Shaping a nanobody against a bacterial rhodanese domain-containing protein

An arginine stood out on one helix of our target, offering a partner both a positive charge and a long flank to lie against. The target was a bacterial rhodanese domain-containing protein, and the binder was a nanobody that met it with all three binding loops, CDR1, CDR2 and CDR3. Every verdict on binding here came from scoring the interfaces of predicted structures, so neither structures nor outcomes were measured.

The target sequence was: MQAPPVHQRDFIMVFRNILPLVMNLESISTEELNGILAQENVHVFDMNDSSRWQQTHIPGAQNLDPNSISESDLNADKNSTLVFYCSNPMCRKAPNAAKKVKGMGFNDVRVLSAGITGWMSDGYEVEAA

The nanobody began as: QVQLVESGGGLAKPGGSLRLSCVATGTISSLYFMGWYRQAPGKDRELVAEISSRGRTKYADSVKGRFTISRDDAKNAVYLQMSDLKSEDTAVYYCNIREFLPIDDDFKIRDYWGQGTRVTVSS

Computed backbone of the complex, before any changes:
């Protein structure tokens, strides 16, 4: 039996961290995020459309418009851990937002490249609004 | 298009065991859950067990400790080992695959369902 060819989605799953790597951004895995999610100094920001966030999001994630993020929207100390995600590893909304927020002087900004699809596929809990 | 074929249902006595099998055919992405749901007469369909692409499992409280879900990725198969069966386990059991499809900056969720396999537990 010949193995099926590698799907584009399989490539995306294997190489989740390509976008943050080439943008000089720190990444975080689904497993690591799940392990720190309950900490009060960890803030998770969902860059997906509001309707998507309402349907499913990482527990406690705040929905922000990636095109209009202000420092006050983050409501976090400069040394807090800020995690940004959108839908999947090819989605640029979260890396772009993270780069912008680093420019505001936040010291610990990370991208969950897996996005909500990787989070769900890896088996972690979600919330709905 | 994905098709799901369930097998292994039937009649069991209380305290008995059954093993349900579900084999998927067709093209499935690498981002999916597999699971079992059940529907008893006059009740809504409920989750029994699910297993993620990385092998993480989740069970309904009513079956925890008695049922074990497993998967065989080489066969695109999911199994439900049912032990210590009780009359309240009587239901039609449905195999489910939930596929997560990235599309540009968004995604879609697709659910595939089997036709169901009947499990009857009676003395």
């Amino acid at each position: 039996m010949q193995a099926p060819p590698v799907h584009q989605r399989d490539f995306i799953m294997v190489f989740r961290n390509i976008l943050p790597l080439v943008m000089n951004l720190e990444s975080i895995s689904t497993e690591e995020l799940n392990g720190i999610l309950a900490q009060e100094n960890v803030h998770v920001f969902d860059m997906n459309d509001s309707s998507r966030w309402q349907q499913t999001h990482i527990p406690g994630a705040q929905n922000l418009d990636p095109n209009s993020i202000s420092e006050s929207d983050l409501n976090a100390d400069k040394n807090s851990t800020l995690v940004f995600y959108c839908s999947n590893p090819m989605c640029r909304k979260a890396p772009n937002a993270a780069k912008k927020v680093k420019g505001m002087g936040f010291n610990d900004v990370r991208v969950l490249s897996a996005g909500i699809t990787g989070w769900m596929s890896d088996g972690y809990e979600v919330e709905a609004a | 298009q994905v098709q799901l074929v369930e097998s292994g249902g039937g009649l069991a006595k209380p305290g008995g065991s059954l093993r349900l099998s579900c084999v998927a055919t067709g093209t499935i992405s690498s981002l999916y859950f597999m699971g079992w749901y059940r529907q008893a007469p006059g009740k809504d369909r409920e989750l029994v067990a699910e297993i993620s692409s990385r092998g993480r499992t989740k069970y309904a409280d009513s079956v925890k400790g008695r049922f074990t879900i497993s998967r065989d990725d080489a066969k695109n198969a999911v199994y439900l080992q049912m032990s210590d069966l009780k009359s309240e386990d009587t239901a039609v059991y449905y195999c489910n695959i939930r596929e997560f499809l990235p599309i540009d900056d968004d995604f879609k969720i697709r659910d595939y369902w089997g036709q169901g396999t009947r499990v009857t537990v009676s003395s």

A script chose the substitutions, and each candidate was built from, and compared with, the best design so far, which I'll call the working design.

We began in the binder's CDR3 with Leu101→Ile + Phe107→Tyr. Leu101 had rested on target Arg9, while Phe107 lay against target Arg52, Ile116, Thr117 and Met120, its backbone hydrogen-bonded to Arg52. Against the starting design, the pair was predicted to make a better binder, and it became the working design. Tyr107 kept the same partners and Ile101 had no stable one, so the contacts did not explain the gain, and neither substitution could claim it alone.

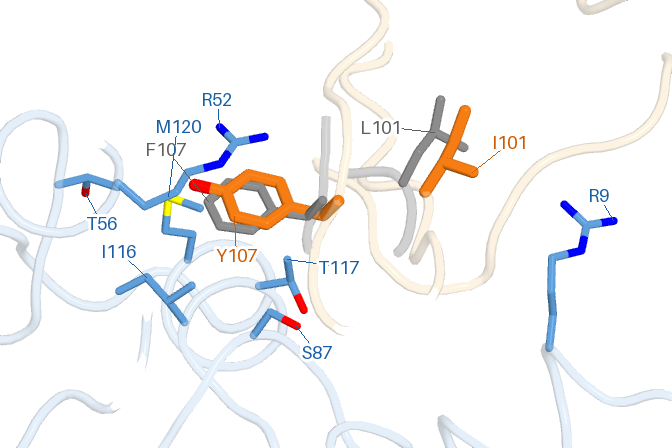
Leu101→Ile + Phe107→Tyr near target Arg9, Arg52 and Met120, with old side chains gray, new ones orange and target residues blue. Here and below, any dashes link polar atoms that lie close in one sampled model; the text follows the consensus of the predictions, so the two can differ.

Ile28→Leu changed a CDR1 residue that had only grazed target Arg9. The binder's modelled hold was essentially unchanged, and the working design stayed. Leu28 found no lasting contact. Elsewhere, target Ser121 gained packing from binder Phe33 and lost a hydrogen bond from binder Ser53, perhaps an even trade.

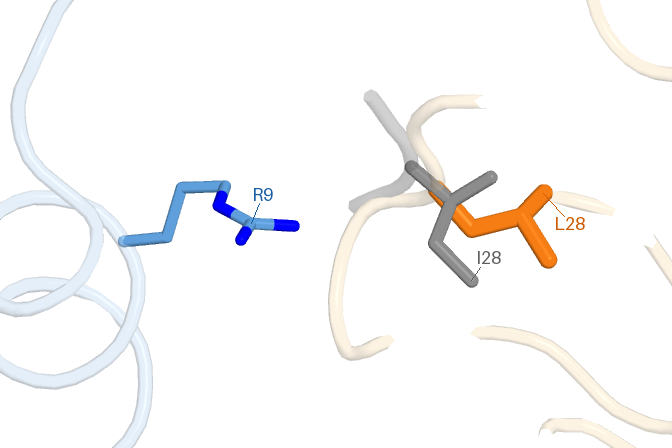
Ile28→Leu beside target Arg9.

In CDR2 came Ser53→Phe + Arg56→Tyr. Binder Ser53 had hydrogen-bonded to the backbone and side chain of target Ser121, and Arg56 had lain across target Gly123 and Tyr124. Predicted affinity fell far below that of the working design, and the candidate was dropped. It could not be placed reliably on the target, so there were no new contacts to read. Either ring might have crowded this surface.

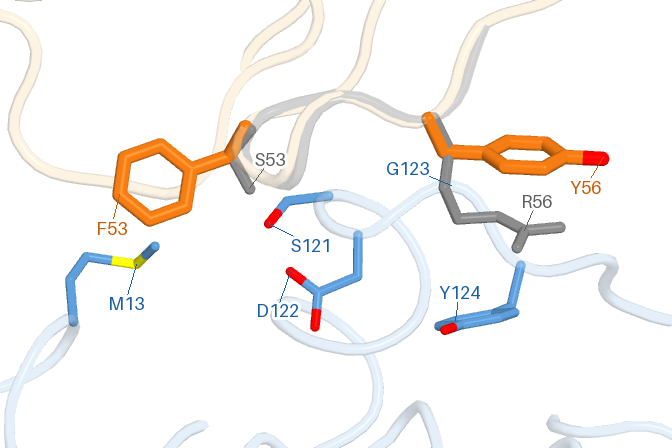
Ser53→Phe + Arg56→Tyr laid onto the earlier design's pose, near target Ser121, Gly123 and Tyr124.

Asp105→Glu + Tyr107→Leu took us back to CDR3. Asp105 had touched target Cys91, formed a salt bridge with Lys93 and bonded through its backbone to Ser87, while Tyr107 covered the target patch of Arg52, Ile116, Thr117 and Met120. This mutant was expected to bind far less avidly, and was set aside. No trustworthy pose emerged. A longer acid might have misplaced the charge, or leucine might have covered the patch poorly.

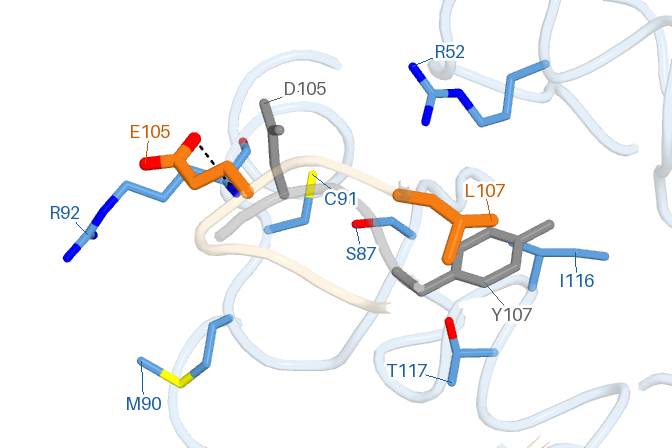
Asp105→Glu + Tyr107→Leu among target Arg52, Ser87, Cys91 and Ile116.

Next door, Asp106→Gln replaced the binder aspartate that formed a salt bridge with target Arg52 and bonded through its backbone to Ser87 and Asn88. The computed call was far worse, so the aspartate stayed. The pose was too uncertain to interpret. Glutamine is neutral and longer, which suggested that the charge, the short reach or both had mattered.

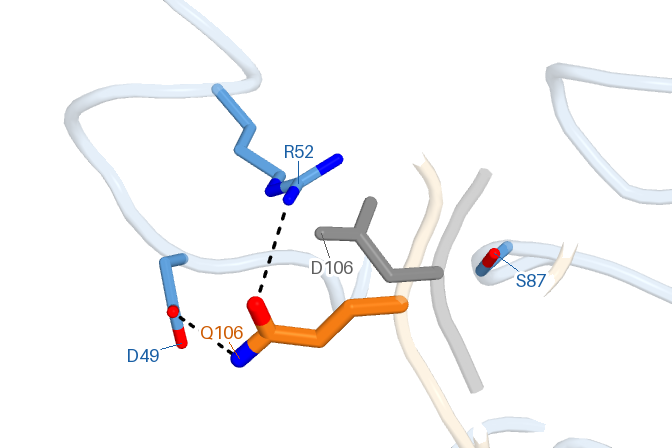
Asp106→Gln with target Asp49, Arg52 and Ser87.

Phe33→Arg exchanged a CDR1 ring that had sat against target Met120 and Gly123. Once it was made, the binder was predicted to grip far more tightly, and this became the working design. Arg33 hydrogen-bonded to the backbone of target Met120, while binder Ser53 lost its hydrogen bonds to target Ser121. A flexible donor may have suited the backbone near this helix end better than a rigid ring did.

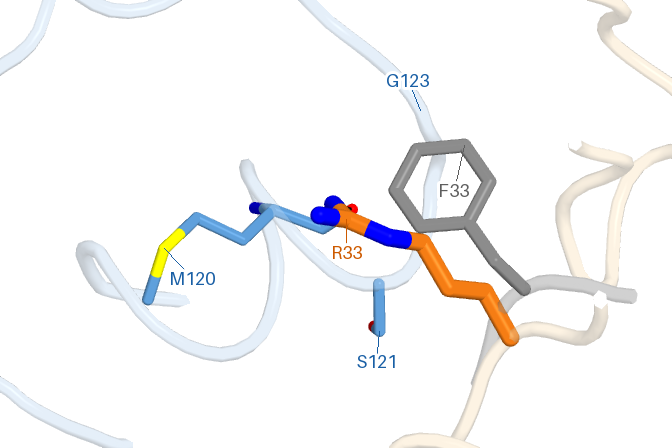
Phe33→Arg facing target Met120, Ser121 and Gly123.

At the same binder position, Arg33→Ile replaced the side chain bonded to the backbone of target Met120. Against the working design, it was predicted to give a better binder, and it was carried forward. Ile33 nestled against target Ser121, and binder Arg56 gained packing on target Gly123. So the hydrogen bond had been dispensable. Since both arginine and isoleucine beat phenylalanine, relief from an awkward ring was a plausible common cause, with compact isoleucine fitting best.

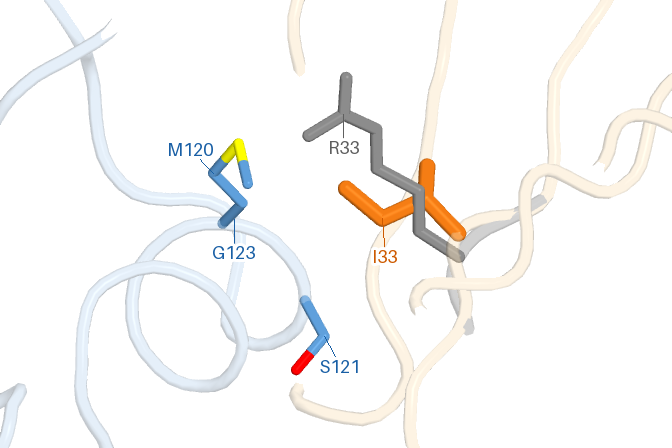
Arg33→Ile facing target Met120, Ser121 and Gly123.

Arg56→Trp altered the CDR2 arginine lying over target Gly123 and Tyr124. With it, the modelled hold loosened, and the arginine was retained. Trp56 packed against and hydrogen-bonded to Tyr124 but left Gly123, and binder Arg54 lost its salt bridge to target Asp122. The bulky ring may have cost its neighbor more than it gained for itself.

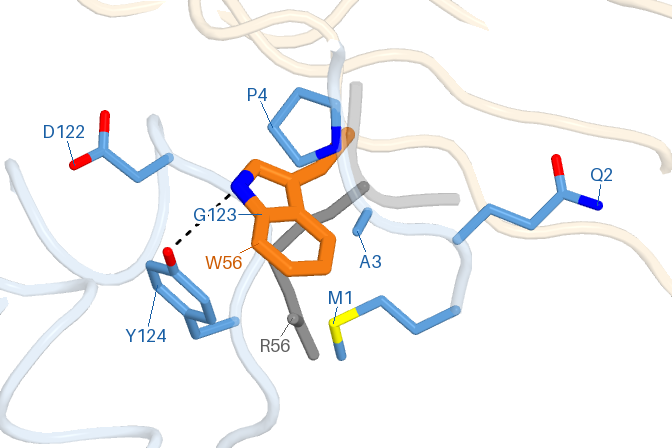
Arg56→Trp near target Asp122, Gly123 and Tyr124.

Leu31→Ile + Arg56→Ser changed that same arginine along with a CDR1 leucine resting on target Ile12 and Ser121. Computed affinity decreased, and neither substitution was kept. Ile31 touched target Thr117 and Ser121, and Ser56 hydrogen-bonded to the backbone of target Asp122. Lost packing on Ile12 or on Gly123 and Tyr124 could have been responsible.

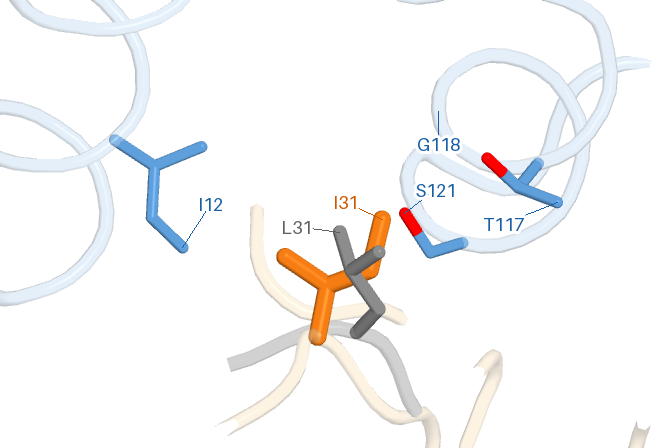
Leu31→Ile among target Ile12, Thr117 and Ser121.

Arg54→Asn + Asp106→Gly involved the binder's salt bridges to target Asp122 and Arg52, respectively. The mutant was expected to bind much less avidly than the working design, and was discarded. Asn54 still touched Asp122 and Gly106 kept its backbone bond to target Ser87, but both bridges vanished. The pose shifted, binder Asp104 and Asp105 lost backbone hydrogen bonds, and Asp105 approached the like charge of target Asp49. Lost charge pairing, perhaps with glycine's flexibility, probably unsettled the interface.

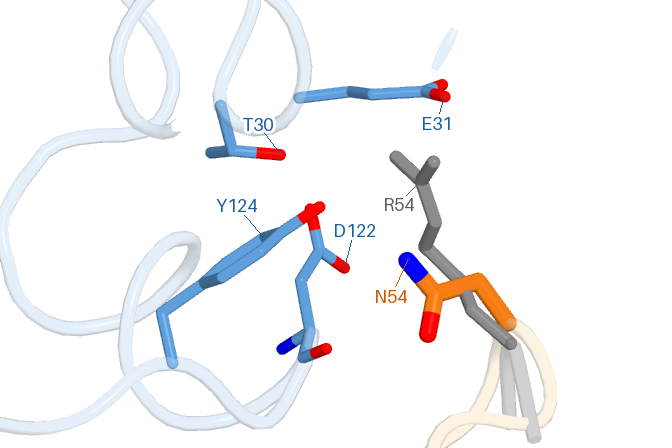
Arg54→Asn near target Glu31, Asp122 and Tyr124.

Ser53→Asn changed a CDR2 serine that by now only brushed target Ser121. The predicted call was no real difference, so serine remained. Asn53 touched target Met13, hydrogen-bonded to Asp122 and paired backbones with Ser121. But the binder shifted, bringing its Arg71 near target Arg9 and lifting its Arg56 off target Gly123. The gains and costs may have cancelled.

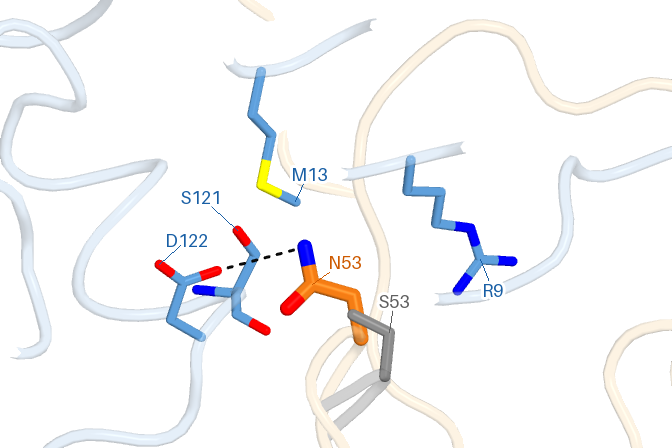
Ser53→Asn with target Arg9, Met13, Ser121 and Asp122.

Gly55→Arg put a long side chain at a CDR2 position with no regular target partner. The resulting binder was predicted to grip about as tightly as the working design, which stood. Arg55 found no partner either, presumably because it lay outside the interface.

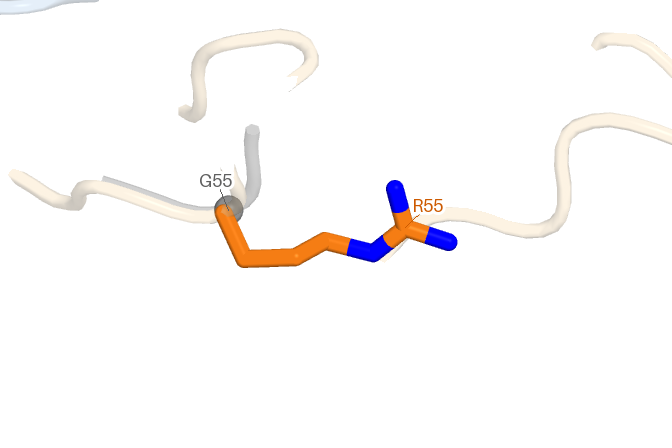
Gly55→Arg, with no target residue close enough to draw.

In CDR1, Ser29→Tyr replaced a serine that skimmed target Gln8. It was predicted to leave binding much as before, and was not adopted. Tyr29 merely skimmed target Ile12 instead, probably burying too little of its ring to matter.

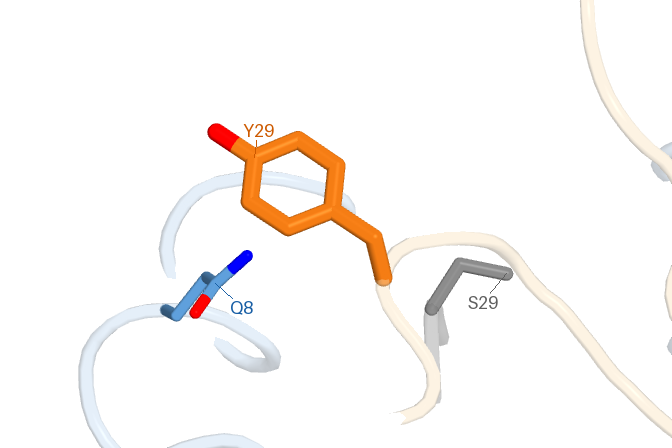
Ser29→Tyr beside target Gln8.

Ile28→Leu then came up again, with the binder's isoleucine now lightly touching target Val6, His7 and Gln8. The computed hold was about the same, and isoleucine stayed. As before, Leu28 made no persistent contact, consistent with a position on the rim.

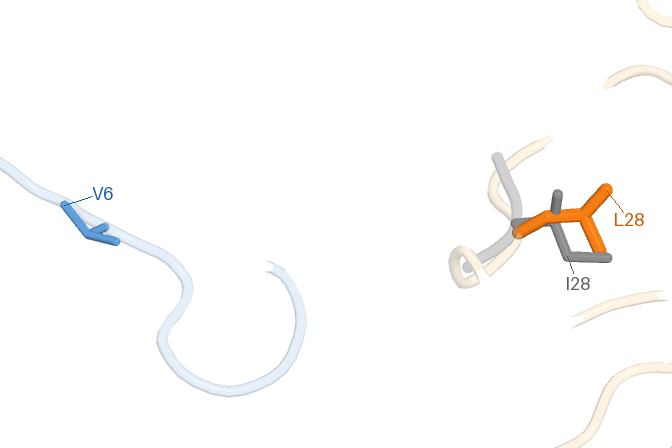
Ile28→Leu beside target Val6.

Ser30→Asn altered a CDR1 residue in glancing contact with target Gln8, Asp10, Phe11 and Ile12. Predicted affinity roughly matched that of the working design, which was kept. Asn30 only grazed Ile12. The binder's framework Asn76 also came away from target Pro5, suggesting that this contact counted for little.

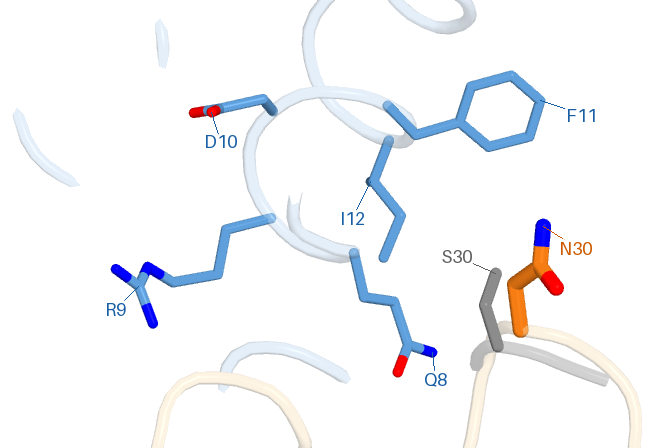
Ser30→Asn alongside target Gln8 through Ile12.

Ser30→Arg + Asp106→Tyr changed that same serine together with the CDR3 aspartate paired with target Arg52. This candidate was expected to bind less avidly, and was left behind. Arg30 leaned on target Ile12, while Tyr106 packed against and hydrogen-bonded to Arg52 and kept the backbone bond to target Ser87. The salt bridge was gone, however, as was the one from binder Arg54 to target Asp122. Neutral contacts apparently did not repay those losses, though the blame could not be divided between the substitutions.

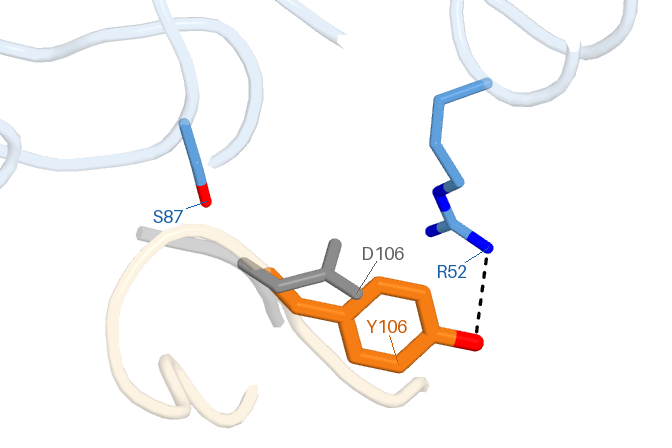
Asp106→Tyr with target Arg52 and Ser87.

Leu31→Met + Tyr107→Val changed the binder leucine on target Ile12 and Ser121, and the ring on target Arg52, Ile116, Thr117 and Met120. The computed call was far worse, and the working design stood. Met31 touched only Thr117. Val107 kept its backbone bond to Arg52 but no longer packed against Arg52 or Ile116. The pose moved, and a new salt bridge from binder Lys58 to target Glu125 did not compensate. Valine was plausibly too small, although methionine may have contributed.

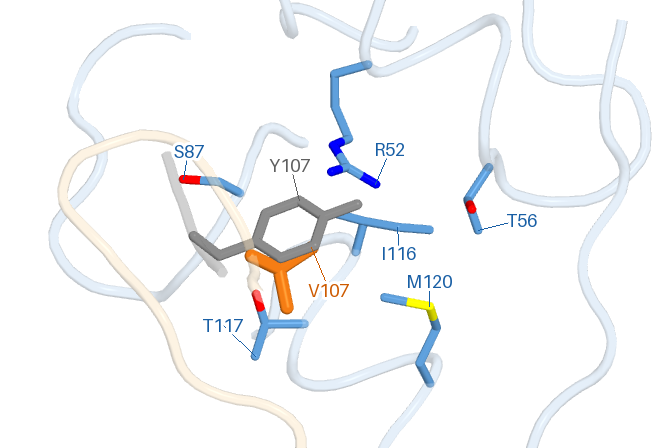
Tyr107→Val among target Arg52, Ile116, Thr117 and Met120.

The best design overall therefore carried Phe33→Ile + Leu101→Ile + Phe107→Tyr. It had a confidently modelled interface and was predicted to bind far better than the starting nanobody.

Its sequence was: QVQLVESGGGLAKPGGSLRLSCVATGTISSLYIMGWYRQAPGKDRELVAEISSRGRTKYADSVKGRFTISRDDAKNAVYLQMSDLKSEDTAVYYCNIREFIPIDDDYKIRDYWGQGTRVTVSS

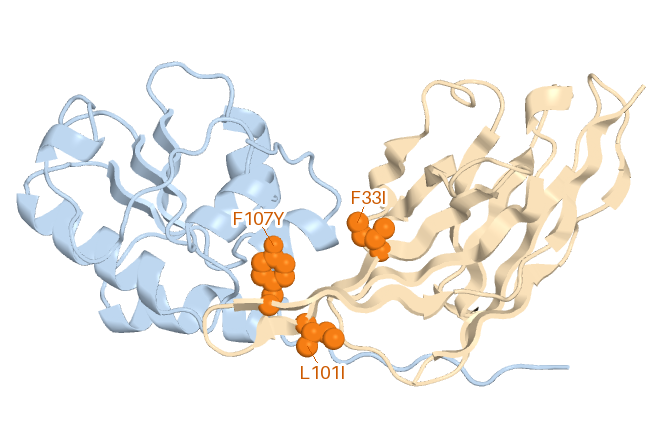
The whole final complex, with the target pale blue, the binder pale orange and the side chains changed from the start as orange spheres.

So what did this target want from a binder? The predictions favored a CDR3 built around target Arg52, with a short acid at binder position 106 to meet its charge and an aromatic ring at 107 to span it and target Ile116, Thr117 and Met120. Every candidate that gave up either feature fared worse, though only Asp106 was tested alone. Around them, binder Phe100 covered target Thr117, Met120 and Ser121, and the backbone of binder Asp104 through Asp106 bonded to target Ser87 and Asn88.

Near target Ser121, the predictions favored compact, hydrophobic isoleucine at binder position 33, ahead of arginine and well ahead of phenylalanine. They also favored keeping binder Arg56 over target Gly123 and Tyr124 and, on the weaker evidence of paired substitutions, Arg54 opposite target Asp122 and Leu31 against target Ile12. Single substitutions at binder positions 28, 29, 30, 53 and 55 made little difference. What the predictions discouraged was adding bulky rings to CDR2, shrinking the ring at 107 to an aliphatic side chain, and trading the existing salt bridges for neutral contacts.